Nanobody variants against a bacterial DUF5655 domain-containing protein

Target sequence: MTADELMFFSPMPDALPLYEILCDRLRAECPDTILKVQQSQITFKARYGFAFVSLRRMKGCPEVFMIVSFSLSHRLESPRIALAVEPYPGRWTHHMIISEMGQIDDELLDWLREAHDFALTK

Starting nanobody, numbered sequentially along the chain: QWQLVESGGGLVQAGGSLRLSCTASGFPFSTAIMGWYRQTAGNEREWVAFIQRRGYTAYADSVKGRFTISRDNAKNTVYLQMNSLKPEDTAVYYCAAWSLLSWYGGHWGQGTPVTVSS

All structures and changes in binding described here are computed predictions, not measurements.

1. Q: The first round makes the binder swaps W98Y and G105H in CDR3. W98 rests on target P13, D14 and P17, hydrogen-bonding to the first two, while G105 grazes D14. Does predicted binding go down?
A: Yes, it goes down, so the start remains the parent, the design that receives the next swaps. The variant cannot be placed reliably on the target. Tyrosine may cover this patch less well than tryptophan, though neither swap is tested alone.

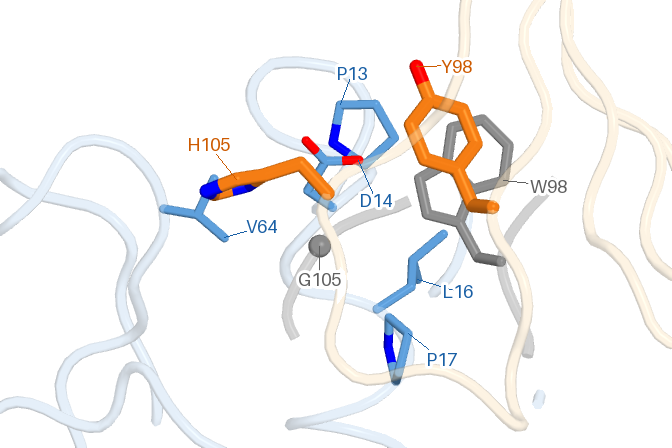
W98Y and G105H near target P13, D14 and P17, with old side chains gray, new ones orange and target residues blue. Throughout, dashed lines are the polar contacts of just the one model drawn; the text follows the consensus of the predictions, so the two can differ.

2. Q: In CDR2, R54 has no stable contact and Y56 only brushes target M1. Where does the R54W, Y56T variant land relative to the parent?
A: Far above it in the prediction, and it becomes the parent. T56 nestles against target T2 and A3, while W54 finds no lasting partner. Binder Q52 moves its hydrogen bond from target M1 to E20, and binder W98 loses its bond to target P13. Compact threonine plausibly fits the target's N-terminus better than tyrosine.

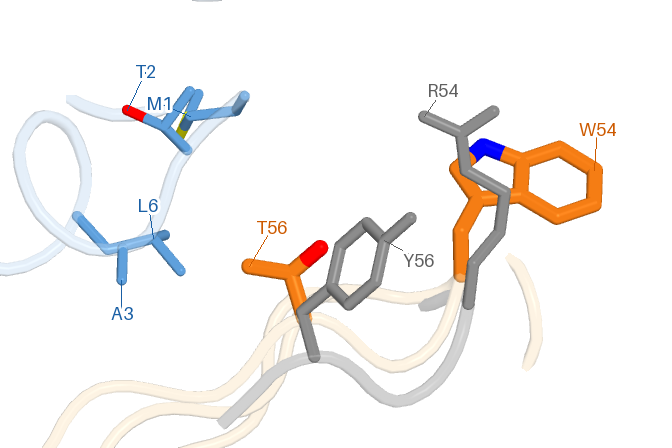
Y56T and R54W beside target M1, T2 and A3.

3. Q: Binder I33 touches target L6 and L16, T56 touches target T2 and A3, and L100 touches target P17, E20 and I21. Would ordering I33G, T56D and L100G together give me a better binder?
A: No, a much worse one is predicted, and the parent stays. No dependable binding arrangement emerges. The glycines probably strip away hydrophobic packing, and aspartate may be costly to bury.

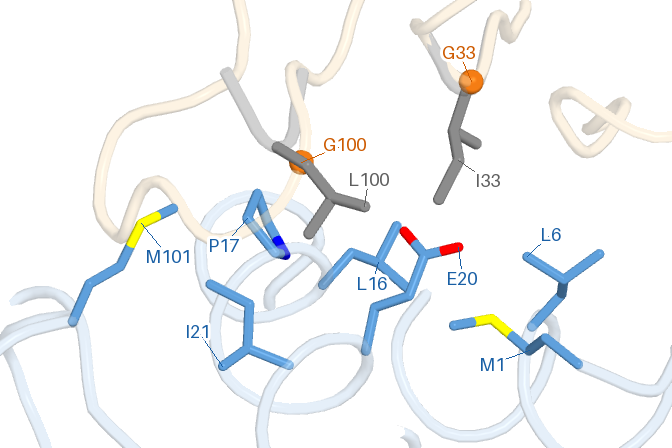
L100G and I33G laid onto the parent's pose, near target L6, L16 and I21.

4. Q: In CDR3, L100 lies against target P17, E20 and I21, W103 meets target M101, and Y104 has no regular contact. How do L100A, W103P and Y104K change affinity?
A: They raise predicted affinity, and all three carry forward. A100 keeps only target I21, while P103 and K104 make no consistent contact. The contacts do not explain the gain, but the large side chains appear dispensable.

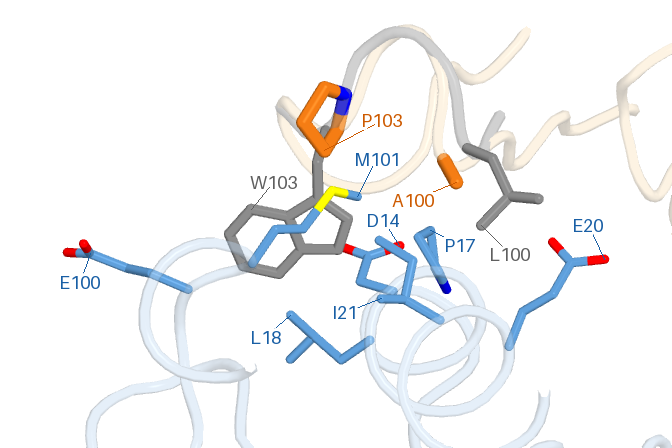
L100A and W103P with target P17, E20, I21 and M101.

5. Q: In CDR2, Q52 leans on target M1 and L6, T56 sits against target T2 and A3, and T57 skims A3. Do Q52L, T56Y and T57I tighten or loosen the modelled complex?
A: They loosen it greatly in the model and are dropped. L52 retains only target L6, Y56 only target T2, and I57 still skims A3. Binder I33 loses target L16 and binder G106 its bond to target D14, although binder W98 and W108 gain contacts. Tyrosine again seems a poor fit at 56, though its companions may contribute.

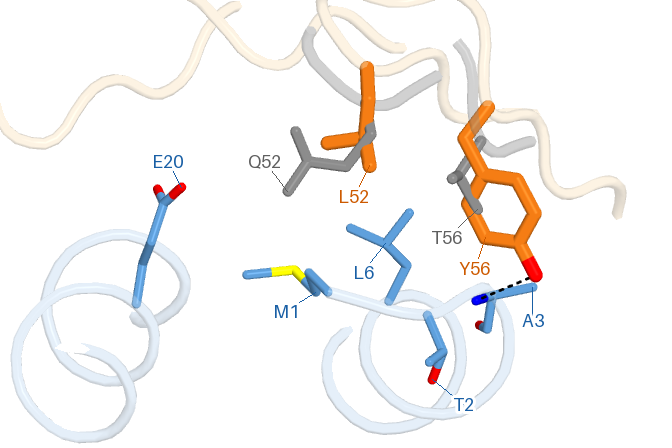
T56Y and Q52L near target M1, T2, A3 and L6.

6. Q: I need a binder at least as good as the parent, whose Q52 contacts target M1 and L6 and whose W54 hardly reaches M1. Does the Q52A, W54E variant clear that bar?
A: Yes, it is predicted to surpass it, and becomes the parent. A52 still touches target L6, both E54 and T56 hydrogen-bond to the backbone of target M1, and binder I33 gains target E20. A smaller residue at 52 may let CDR2 settle against the N-terminus.

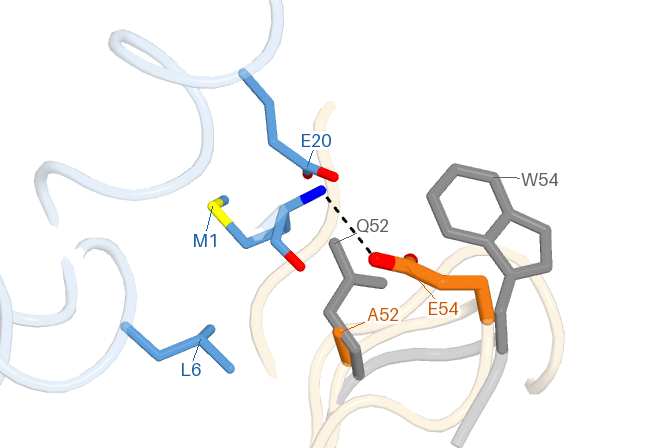
Q52A and W54E beside target M1, L6 and E20.

7. Q: I33 in CDR1 contacts target L6, L16 and E20, A58 in CDR2 contacts target A3 and L6, and G105 grazes target D14. After I33S, A58F and G105N, does predicted binding go down?
A: Yes, sharply, and the parent stands. The variant's placement is uncertain. Serine may be too small and polar for the target leucines, and phenylalanine may crowd the helix bearing A3 and L6.

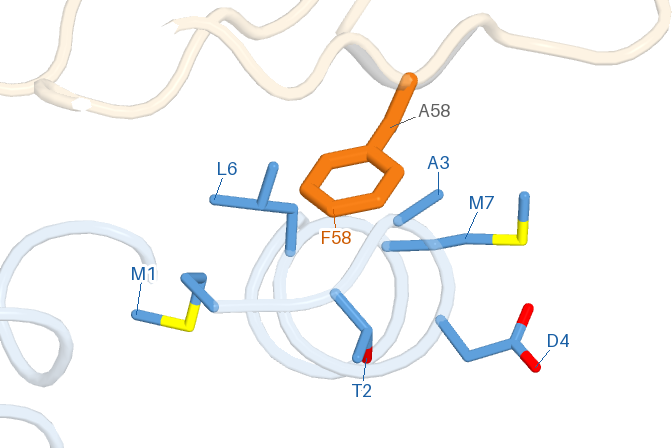
A58F laid onto the parent's pose, near target A3, L6 and M7.

8. Q: In CDR3, P103 brushes target M101, and the G106 backbone hydrogen-bonds to target D14. Where does the P103L, G106N variant land relative to the parent?
A: About on par in the prediction, so the parent is kept. L103 has no stable partner and N106 only skims target D14, which suggests that the backbone bond is not essential.

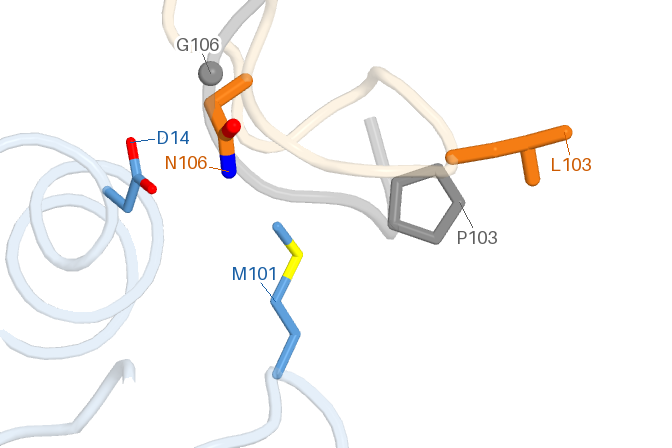
P103L and G106N with target D14 and M101.

9. Q: Binder T56 bonds to the backbone of target M1 and touches T2 and A3, while binder A58 meets target A3 and L6. Would ordering T56D with A58L give me a better binder?
A: No, a worse one is expected, and neither swap is kept. D56 disengages, while L58 keeps both neighbors. Binder I33 loses target L16 and E20, and binder F50 also loses L16, despite new contacts from binder W98 and W108. Aspartate may suit this spot poorly, or the bulkier leucine may shift the binder.

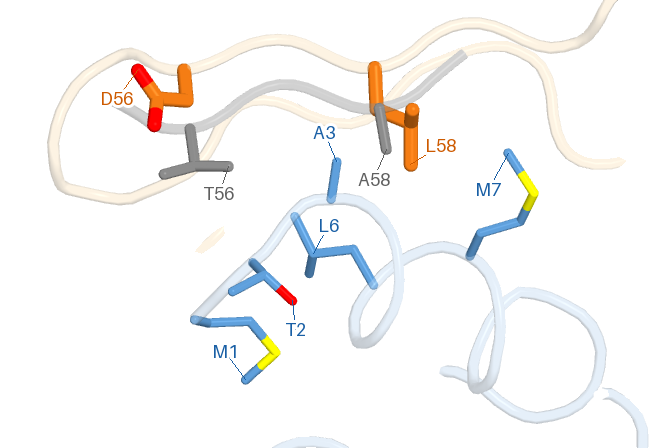
A58L and T56D near target M1, T2, A3 and L6.

10. Q: Binder I33 rests on target L6, L16 and E20, and F50 in CDR2 spans target L6, S10, P13 and L16. How do I33K and F50N change affinity?
A: They lower predicted affinity greatly, so the parent remains. The model finds no convincing way to seat the variant. Charged and polar side chains are probably poor partners for this largely hydrophobic surface.

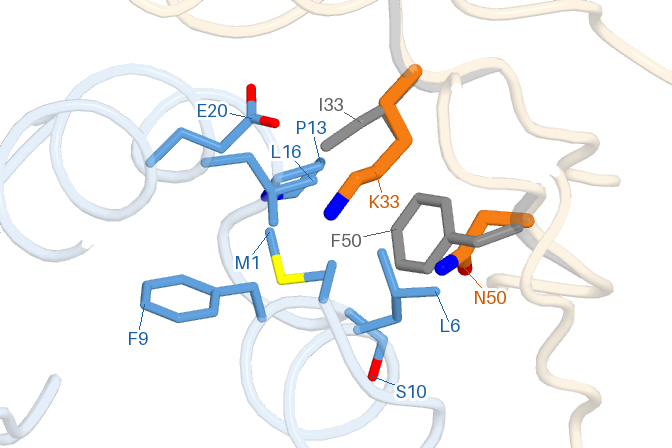
I33K and F50N laid onto the parent's pose, by target L6, P13 and L16.

11. Q: In CDR2, F50 covers target L6, S10, P13 and L16, R53 forms a salt bridge with target E20, and T56 holds target M1, T2 and A3. Do F50V, R53H and T56P tighten or loosen the modelled complex?
A: They are predicted to loosen it and are set aside. V50 reaches only target L6, H53 hydrogen-bonds to target E20, and P56 keeps only target T2. Binder I33, A58 and G106 also shed contacts. Valine probably cannot replace the broad ring, and proline has no hydrogen-bond donor.

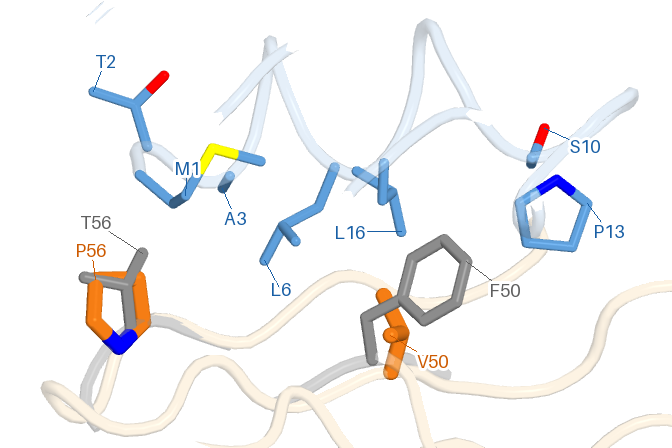
T56P and F50V with target T2, L6, P13 and L16.

12. Q: I need to at least match the parent, whose A58 sits against target A3 and L6 and whose S99, in CDR3, grazes target P17. Does the A58D, S99V variant clear that bar?
A: No, it is predicted to fall far short and is discarded. No trustworthy complex is available to inspect, but pressing a charge against nonpolar target residues is a likely cost.

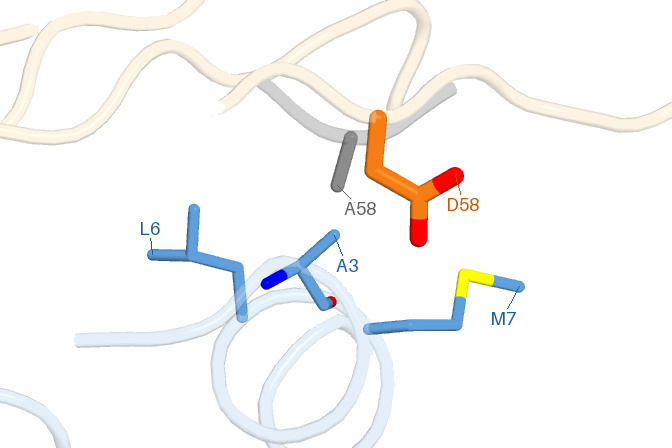
A58D beside target A3, L6 and M7.

13. Q: Binder I33 touches target L6, L16 and E20, R53 pairs with that glutamate, and the G106 backbone bonds to target D14. After I33M, R53K and G106F, does predicted binding go down?
A: Yes, steeply, leaving the parent in place. The new contacts cannot be assigned with confidence. Lysine preserves the charge, so flexible methionine or bulky phenylalanine seems the likelier cause.

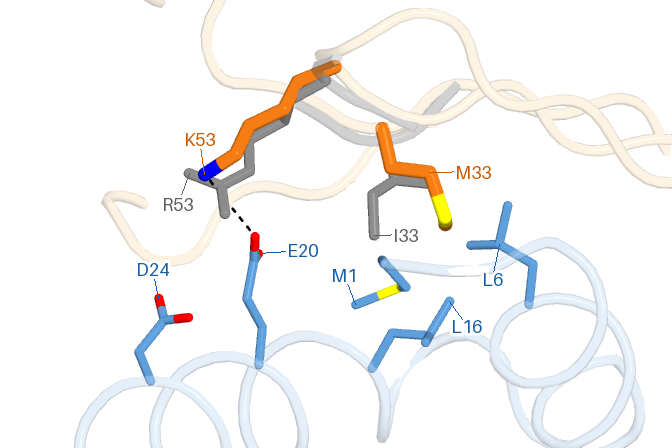
I33M and R53K near target L6, L16, E20 and D24.

14. Q: Y59 in CDR2 lightly touches target M7, as G105 in CDR3 does target D14. Where does the Y59L, G105K variant land relative to the parent?
A: Roughly level in the prediction, and the parent is retained. Both new residues make the same glancing contacts, and binder P103 settles on target M101. These positions appear peripheral, which points toward W98Y as the likelier problem in round 1.

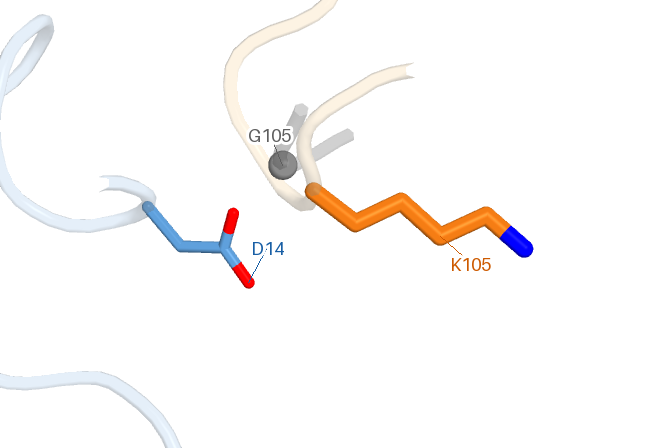
G105K beside target D14.

15. Q: Binder I33 meets target L6, L16 and E20, R53 makes its salt bridge to E20, and G106 bonds to target D14. Would ordering I33V, R53Y and G106A together give me a better binder?
A: No, a roughly equivalent one is predicted, so the parent stays. V33 keeps only target L6, Y53 disengages, and A106 rests on target D14. Binder A58 gains target M7, while binder W98 and A100 add hydrogen bonds to target P13 and E20, respectively. These may offset the lost salt bridge, and valine preserves isoleucine's branched, nonpolar character.

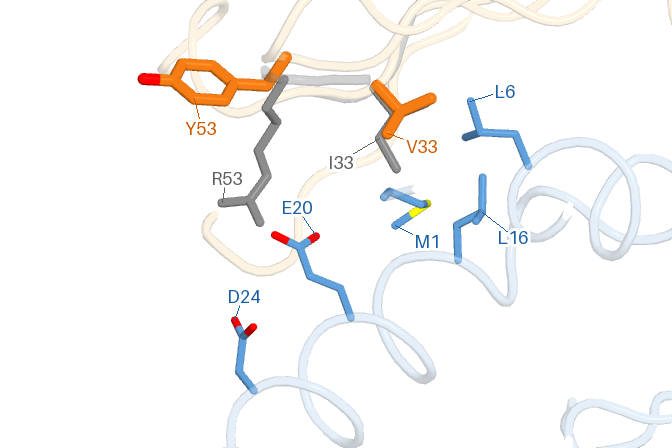
I33V and R53Y with target L6, L16 and E20.

16. Q: Binder T56 engages target M1, T2 and A3, while binder W98 covers target P13, D14, L16 and P17 and hydrogen-bonds to D14. How do T56M and W98V change affinity?
A: They lower predicted affinity by a wide margin and are not kept. M56 touches only target T2, and V98 only target P13 and P17. Binder I33, E54 and A100 lose contacts too. Lost hydrogen bonds and reduced coverage probably both contribute.

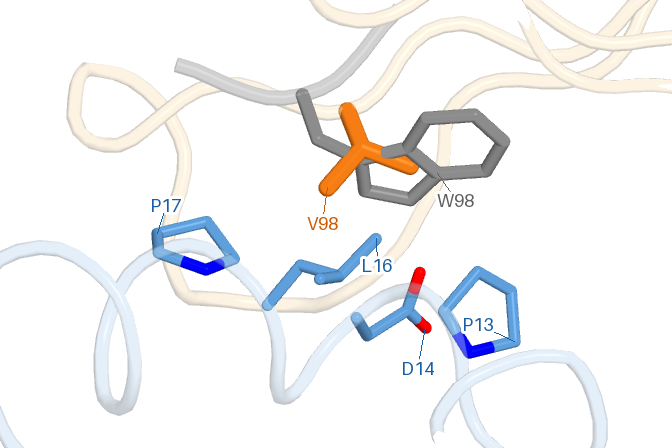
W98V near target P13, D14, L16 and P17.

The best design overall comes from round 6. It carries Q52A, R54E, Y56T, L100A, W103P and Y104K, has a confidently modelled interface, and is predicted to bind far better than the start.

Final sequence: QWQLVESGGGLVQAGGSLRLSCTASGFPFSTAIMGWYRQTAGNEREWVAFIAREGTTAYADSVKGRFTISRDNAKNTVYLQMNSLKPEDTAVYYCAAWSALSPKGGHWGQGTPVTVSS

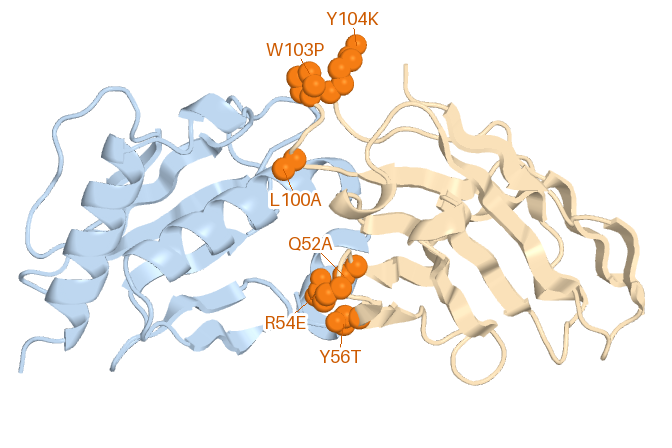
The whole final complex, with the target pale blue, the binder pale orange and side chains that differ from the start as orange spheres.

The predictions favor a hydrophobic binder face over the target's helical L6, P13, L16 and P17: a branched nonpolar residue at 33, phenylalanine at 50 and tryptophan at 98, which also bonds to target D14. Binder framework residues Y37 and W47, never varied, add contacts around target M7, S10 and P13. Near the target's N-terminus, the preference is for compact residues, with alanine at 52 and 58 and threonine at 56, which joins binder E54 in bonding to the backbone of target M1. Alanine suffices at 100, binder positions 59 and 103 to 105 are permissive, and the bonds from binder R53 and G106 appear replaceable.

Because the swaps come in groups, these individual preferences are inferences. The predictions favor designs that avoid charged or polar residues at 33, 50 and 58, extra bulk at 56 and 58, aspartate or proline at 56, and smaller replacements for the rings at 50 and 98.